How does a protein grip a surface where greasy side chains lie among negative charges? This largely helical site on the PTS system lactose-specific EIIA component mixes leucines and a tyrosine with several glutamates, and a binder must cover the nonpolar patches without stranding those charges away from water. The binder here is a 121-residue nanobody. All structures and binding outcomes below come from computational prediction, and none from experiment.

Target sequence: MNDRVEGKKYVKKKRNNIKGLELVAYAGEARSLIMECINNAKNNDFEKIDELMKEAEELLNQAHRSQADMLFEEAKEEYNEITLTIIHGQDHLMTTLLLKDLAYNLIEFWKKQKKWLELF

Starting nanobody: QVQLQESGGGLEQPGGSLRLSCATSGVKDRISIMGWYRQAPGKQRELVATFLGEDVIEYADFVEGRFTISRDNAKNTVYLQMNGLRPEDTAVYYCHALIVNRRPGTASDYWGQGTQVTVSS

Predicted structure:
Amino acid sequence: MNDRVEGKKYVKKKRNNIKGLELVAYAGEARSLIMECINNAKNNDFEKIDELMKEAEELLNQAHRSQADMLFEEAKEEYNEITLTIIHGQDHLMTTLLLKDLAYNLIEFWKKQKKWLELF
Amino acid sequence: QVQLQESGGGLEQPGGSLRLSCATSGVKDRISIMGWYRQAPGKQRELVATFLGEDVIEYADFVEGRFTISRDNAKNTVYLQMNGLRPEDTAVYYCHALIVNRRPGTASDYWGQGTQVTVSS
């Protein structure tokens, strides 16, 4: 595809999908880890939750870096193309951040339930 | 180690069909980002089609509904069904996977060796 409309660069206005793919991948893996934590807590298994949540946070940090890199590159060049990769990456990142916040609440709920059951 | 092996390329006439396959080895986990790129002589490598997770797929505009990506997760294999081939589709087709490691949390690209697709005029 030829993106000669703006004249600043003769490079196609194709999105650099590499950073968008990274965003999808990092957020997706973080989501998987957070879901594992929720399932473990649901089954009264809290042993690995702190480690898994820490790994998920690191992956979300990497996802944020990929997003920032895409925004920085967009500011340097006028892009008019929004790809499905970018949309899906943003969806994954945002929904995973929400899932993380909810997961902390769910995990605490099950911790308290376990303590109550042990007292009675 | 992770290896991607393409197959199915060859010579075809305009309007013809080819089916490309990409098998993976050296991977224990399911690969969520996997697809096809192509590179014609003197051009940059460009996306053809890729999975973005389980069922989300992106196709390049030039595909125009002629190609279909699919996969068999049990075999860790991705396919590209190419119909309505045109001389412009002549290129080396590369399989690509993006794999996230957990410790450390990093993503790495993997590429196959490429398979030549030639569409005569």

Numbering runs sequentially along each chain and follows no antibody scheme. Replacements are always in the nanobody, and each design is built on and compared with the template, the best design so far.

## Design 1

Q: What does Leu98Gly + Arg103Ser + Asp109Leu, all in CDR3, do to the starting nanobody?

A: Computed binding goes down sharply, and the model cannot place the nanobody reliably. In the template, Leu98 rests against target Leu21, Glu22 and Ala25, while Arg103 forms salt bridges with target Glu51 and Glu55. Losing both side chains probably outweighs changing Asp109, which only grazes target Ile18.

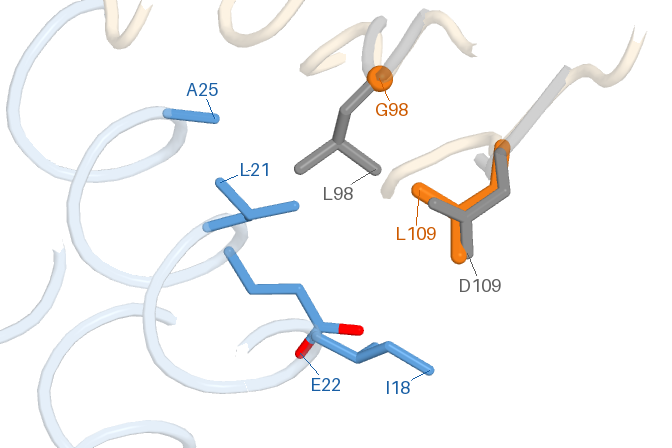
Asp109Leu and Leu98Gly, overlaid on the template's pose near target Ile18, Leu21, Glu22 and Ala25, with old side chains gray, new ones orange and target residues blue. In every panel, a dashed line is a polar contact in that particular model; a bond that most other predictions lack is treated as absent in the text.

## Design 2

Q: How does Glu58Ala + Leu98Phe fare?

A: Computed binding falls steeply, leaving no dependable pose. The binder's Glu58, in CDR2, lies against target Leu84 and hydrogen-bonds to both the side chain and backbone of target Thr85. Alanine cannot make those bonds, and phenylalanine may be too bulky at 98. Either could be responsible.

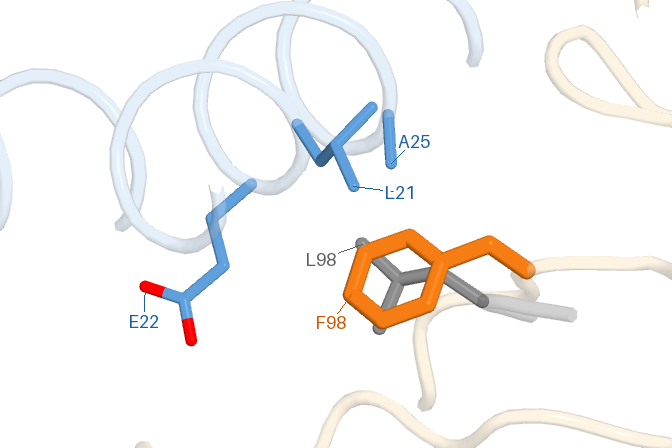
Leu98Phe beside target Leu21, Glu22 and Ala25.

## Design 3

Q: What follows when two glycines gain side chains in Gly53Asp + Gly105Ala?

A: Computed binding goes up, and this becomes the template. CDR2 position 53, previously without a steady partner, hydrogen-bonds to target His88, although the binder's Leu52 loses its backbone bond to that histidine. In CDR3, Ala105 trades a backbone hydrogen bond to target Gln62 for packing against target Glu58 and Leu59. Binder His96 and Ala107 also gain contact with target Ile18 and Glu22, respectively. Added packing and stiffer loops may both contribute.

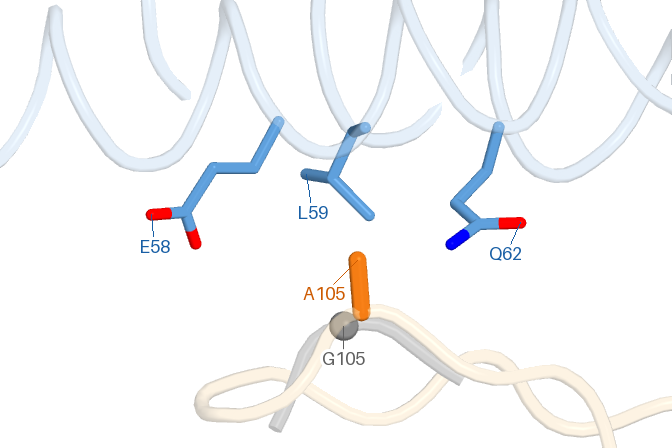
Gly105Ala beside target Glu58, Leu59 and Gln62.

## Design 4

Q: What is the effect of Asp53Ser + Leu98Ile?

A: Computed binding stays about level, so the template stands. Ser53 loses the hydrogen bond to target His88, while Ile98 keeps target Leu21 and Glu22 but lets go of Ala25. Neither lost contact seems essential.

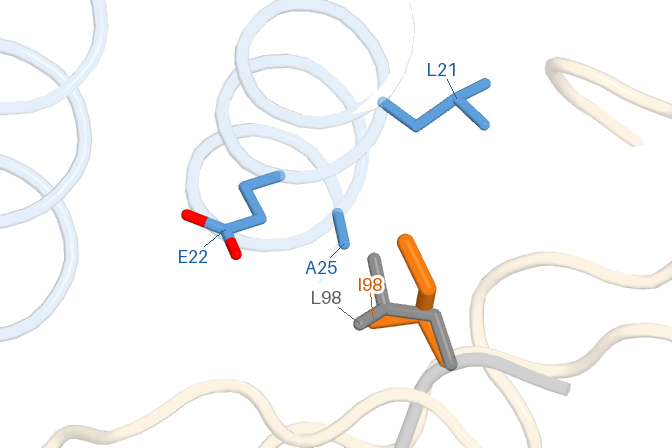
Leu98Ile with target Leu21, Glu22 and Ala25.

## Design 5

Q: How does Ser32Ile + Glu58Lys compare with the template?

A: Computed binding goes down. Ile32 in CDR1 gains packing against target Ala25 and Glu29, but Lys58 only brushes target Thr85, giving up both hydrogen bonds and the contact with target Leu84. That loss probably exceeds the gain.

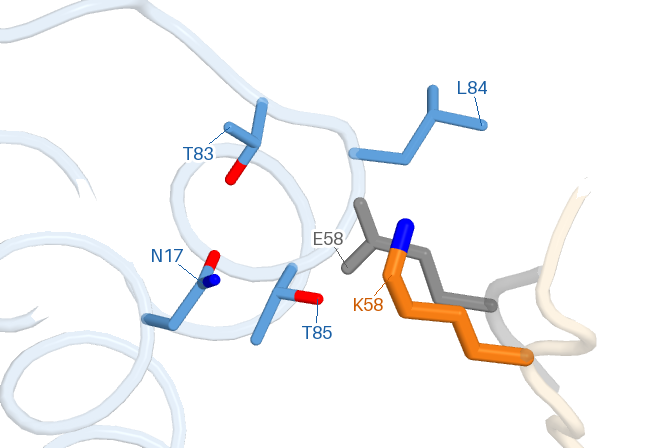
Glu58Lys near target Asn17, Thr83, Leu84 and Thr85.

## Design 6

Q: What comes of Leu98Ile + Arg103Lys + Asp109Asn?

A: Computed binding rises, and all three replacements enter the template. Asp109 touches target Ile18 but sits near the like charge of target Glu22, whereas neutral Asn109 hydrogen-bonds to that glutamate. Lys103 preserves both salt bridges, and Ile98 still meets target Leu21 and Glu22. Relief of repulsion is the likeliest explanation, though it is not tested alone.

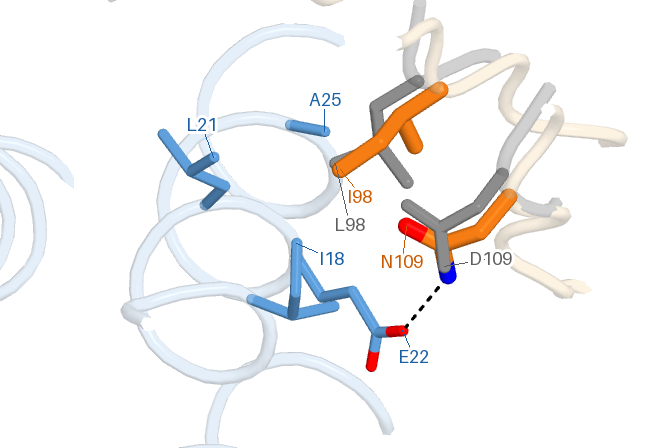
Leu98Ile and Asp109Asn with target Ile18, Leu21, Glu22 and Ala25.

## Design 7

Q: Where does Asp53Gln + Ile98Arg + Thr106Met lead?

A: Computed binding goes far down, and no trustworthy pose emerges. Arginine puts a long, charged chain where isoleucine fits against target Leu21, plausibly a poor exchange even with target Glu22 nearby. Gln53 may also disturb the bond to target His88, while CDR3's Thr106 has little contact to lose.

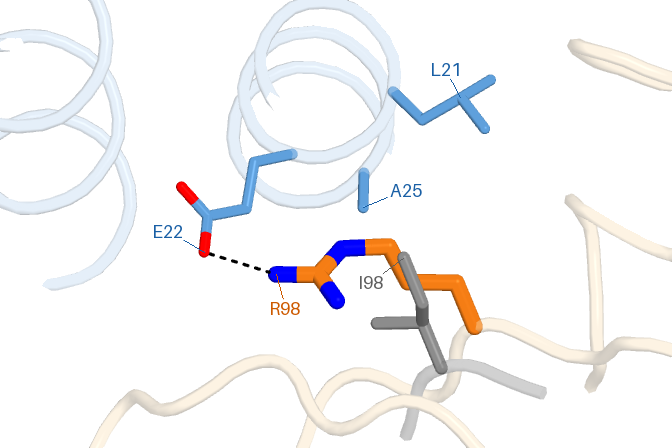
Ile98Arg near target Leu21, Glu22 and Ala25.

## Design 8

Q: What happens with Ser32Trp + Leu52Val + Arg102Val, one replacement in each CDR?

A: Computed binding drops sharply. Unlike the serine, which touches target Ala25, Trp32 finds no stable partner. Val52 keeps target His88 and picks up Leu21, but leaves Leu84 and Thr85. Val102 touches target Glu29 and Glu55, yet loses the salt bridge to the latter and the contact with target Leu33. Both valines may simply be too short.

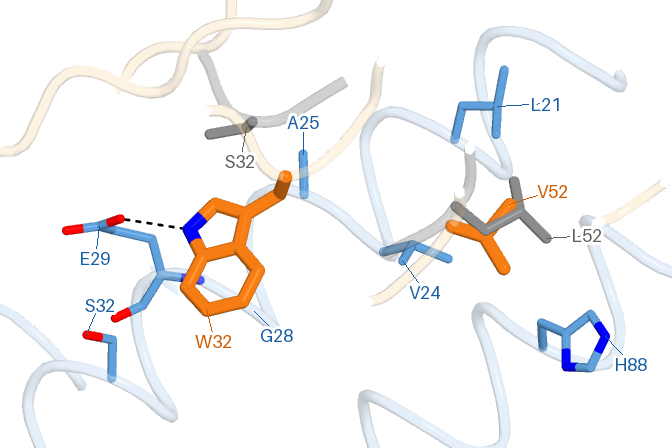
Leu52Val and Ser32Trp near target Leu21, Val24, Ala25, Glu29 and His88.

## Design 9

Q: How does the prediction respond to Val56His + Ile98Asn + Thr106Trp?

A: Computed binding goes down by a wide margin, with the nanobody's placement uncertain. In the template, CDR2's Val56 covers target Leu84 and His88, and Ile98 covers target Leu21 and Glu22. Making both polar probably weakens two hydrophobic contacts, and the bulk of Trp106 could also matter.

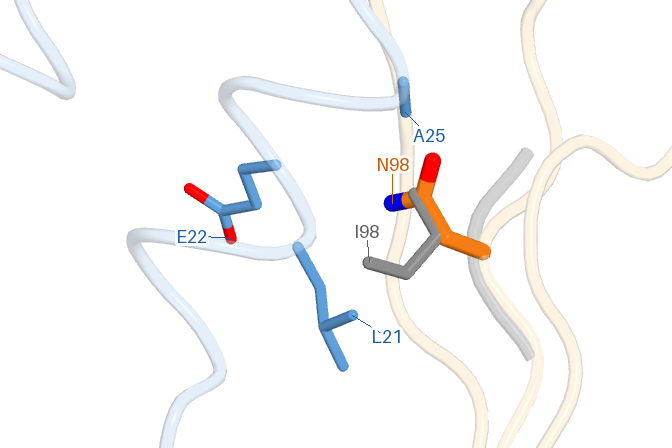
Ile98Asn, overlaid on the template's pose, with target Leu21, Glu22 and Ala25.

## Design 10

Q: What does Asp29Glu + Asp53Ser + Ser108Thr do?

A: Computed binding is essentially unchanged, and the template is kept. Binder positions 29 in CDR1 and 108 in CDR3 make no lasting contact before or after. Ser53 again gives up the bond to target His88 at no clear cost, suggesting that this bond contributes little.

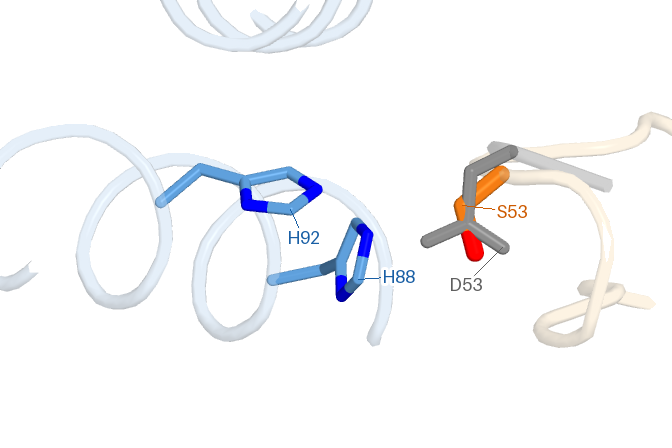
Asp53Ser beside target His88 and His92.

## Design 11

Q: What is the result of Ile33Phe + Val56Tyr + Glu58Asp?

A: Computed binding declines. In CDR1, position 33 keeps target Val24 but shifts from Leu21 to Ala25. Tyr56 and Asp58 both lose target Leu84, and the shorter acid bonds to the side chain of target Thr85 but no longer its backbone. A looser hold on this patch is a plausible cause.

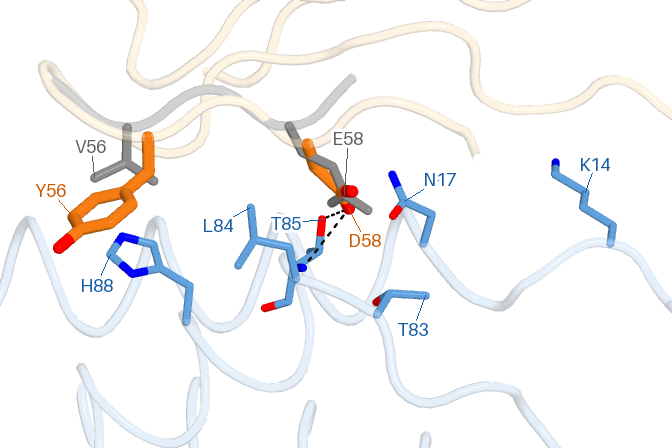
Glu58Asp and Val56Tyr near target Thr83, Leu84, Thr85 and His88.

## Design 12

Q: What if two valines become aromatic, in Val56Tyr + Val100Trp?

A: Computed binding goes down heavily, and the model settles on no reliable arrangement. Val100 in CDR3 nestles among target Ala25, Tyr26 and Glu29, where tryptophan may not fit. Tyr56 still allows a pose in Design 11, so suspicion falls more on Trp100.

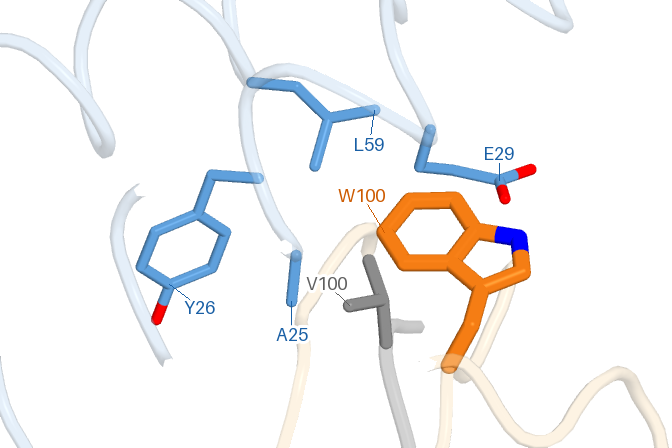
Val100Trp with target Ala25, Tyr26, Glu29 and Leu59.

## Design 13

Q: How does Glu58Arg + Ile98Pro turn out?

A: There is a large fall in computed binding, with no credible pose. Arginine's side chain cannot accept hydrogen bonds from target Thr85 as glutamate's can. Proline may distort CDR3 while offering less surface to target Leu21.

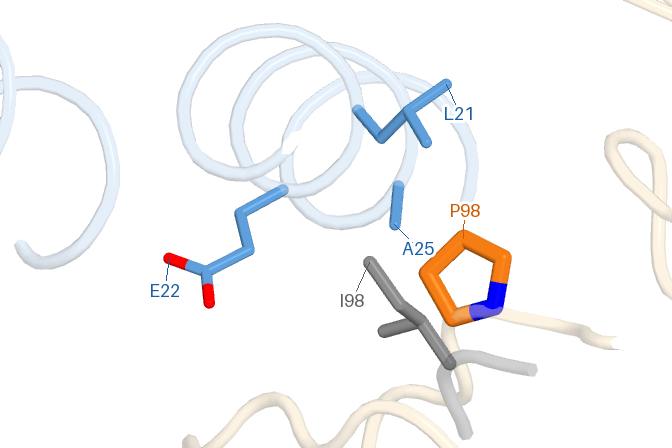
Ile98Pro beside target Leu21, Glu22 and Ala25.

## Design 14

Q: What follows from Glu58Ser + Asn101Ser + Arg102Asn?

A: Computed binding goes down steeply. Ser58 scarcely reaches target Thr85, and Asn102 keeps only glancing contacts where arginine lies along target Glu29 and Leu33 and pairs with Glu55. The binder's framework Tyr37 also loses its hydrogen bond to target Asn17. Position 101 skims target Leu59 either way, so the other two replacements probably matter more.

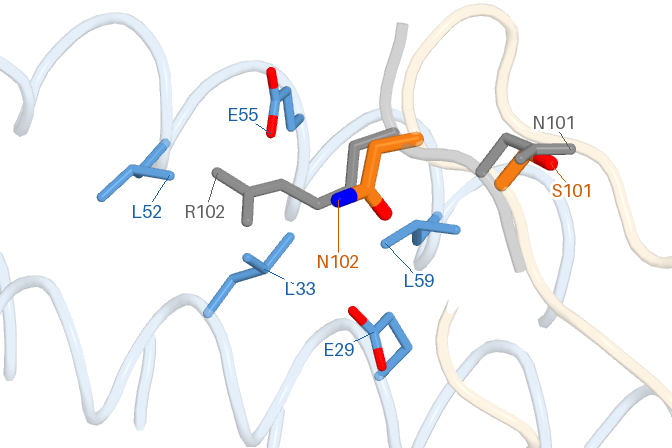
Arg102Asn and Asn101Ser near target Glu29, Leu33, Glu55 and Leu59.

## Design 15

Q: What is the effect of Lys103Arg + Thr106Arg?

A: Computed binding holds roughly steady, and the template remains. Either base at 103 pairs with target Glu51 and Glu55, and Arg106, like threonine, only grazes target Tyr26. Extra positive charge without a partner appears to add little.

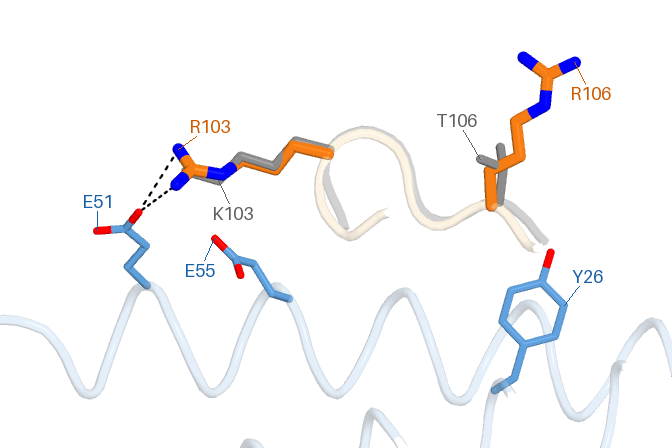
Lys103Arg and Thr106Arg with target Tyr26, Glu51 and Glu55.

## What the target wants

The best is Design 6, carrying Gly53Asp + Leu98Ile + Arg103Lys + Gly105Ala + Asp109Asn. Its computed binding is far above the starting nanobody's, and its interface is predicted with confidence.

Final nanobody: QVQLQESGGGLEQPGGSLRLSCATSGVKDRISIMGWYRQAPGKQRELVATFLDEDVIEYADFVEGRFTISRDNAKNTVYLQMNGLRPEDTAVYYCHAIIVNRKPATASNYWGQGTQVTVSS

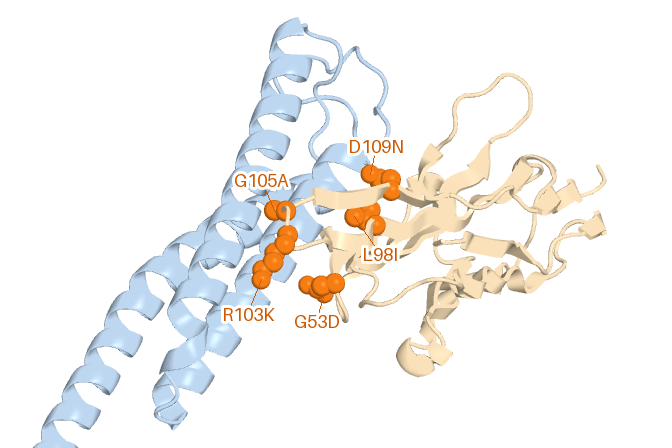
The final complex, with the target pale blue, the binder pale orange and side chains that differ from the start as orange spheres.

Because replacements always come in groups, these preferences are inferences. The predictions favor medium-sized aliphatic side chains against the target helix from Leu21 to Glu29: binder Ile33, Val100, and leucine or isoleucine at 98. They favor binder Leu52 and Val56 over target Leu84 and His88, with a glutamate at binder position 58 to bond twice to target Thr85.

Toward the target's acids, the predictions favor Arg102, lysine or arginine at 103, and neutral asparagine at 109. Alanine at 105 adds packing, while 53 accepts aspartate or serine. They disfavor glycine, proline, polar or aromatic residues at 98, large rings in place of the interface valines, and shortening the binder's Leu52, Glu58 or Arg102, as well as reversing that glutamate's charge.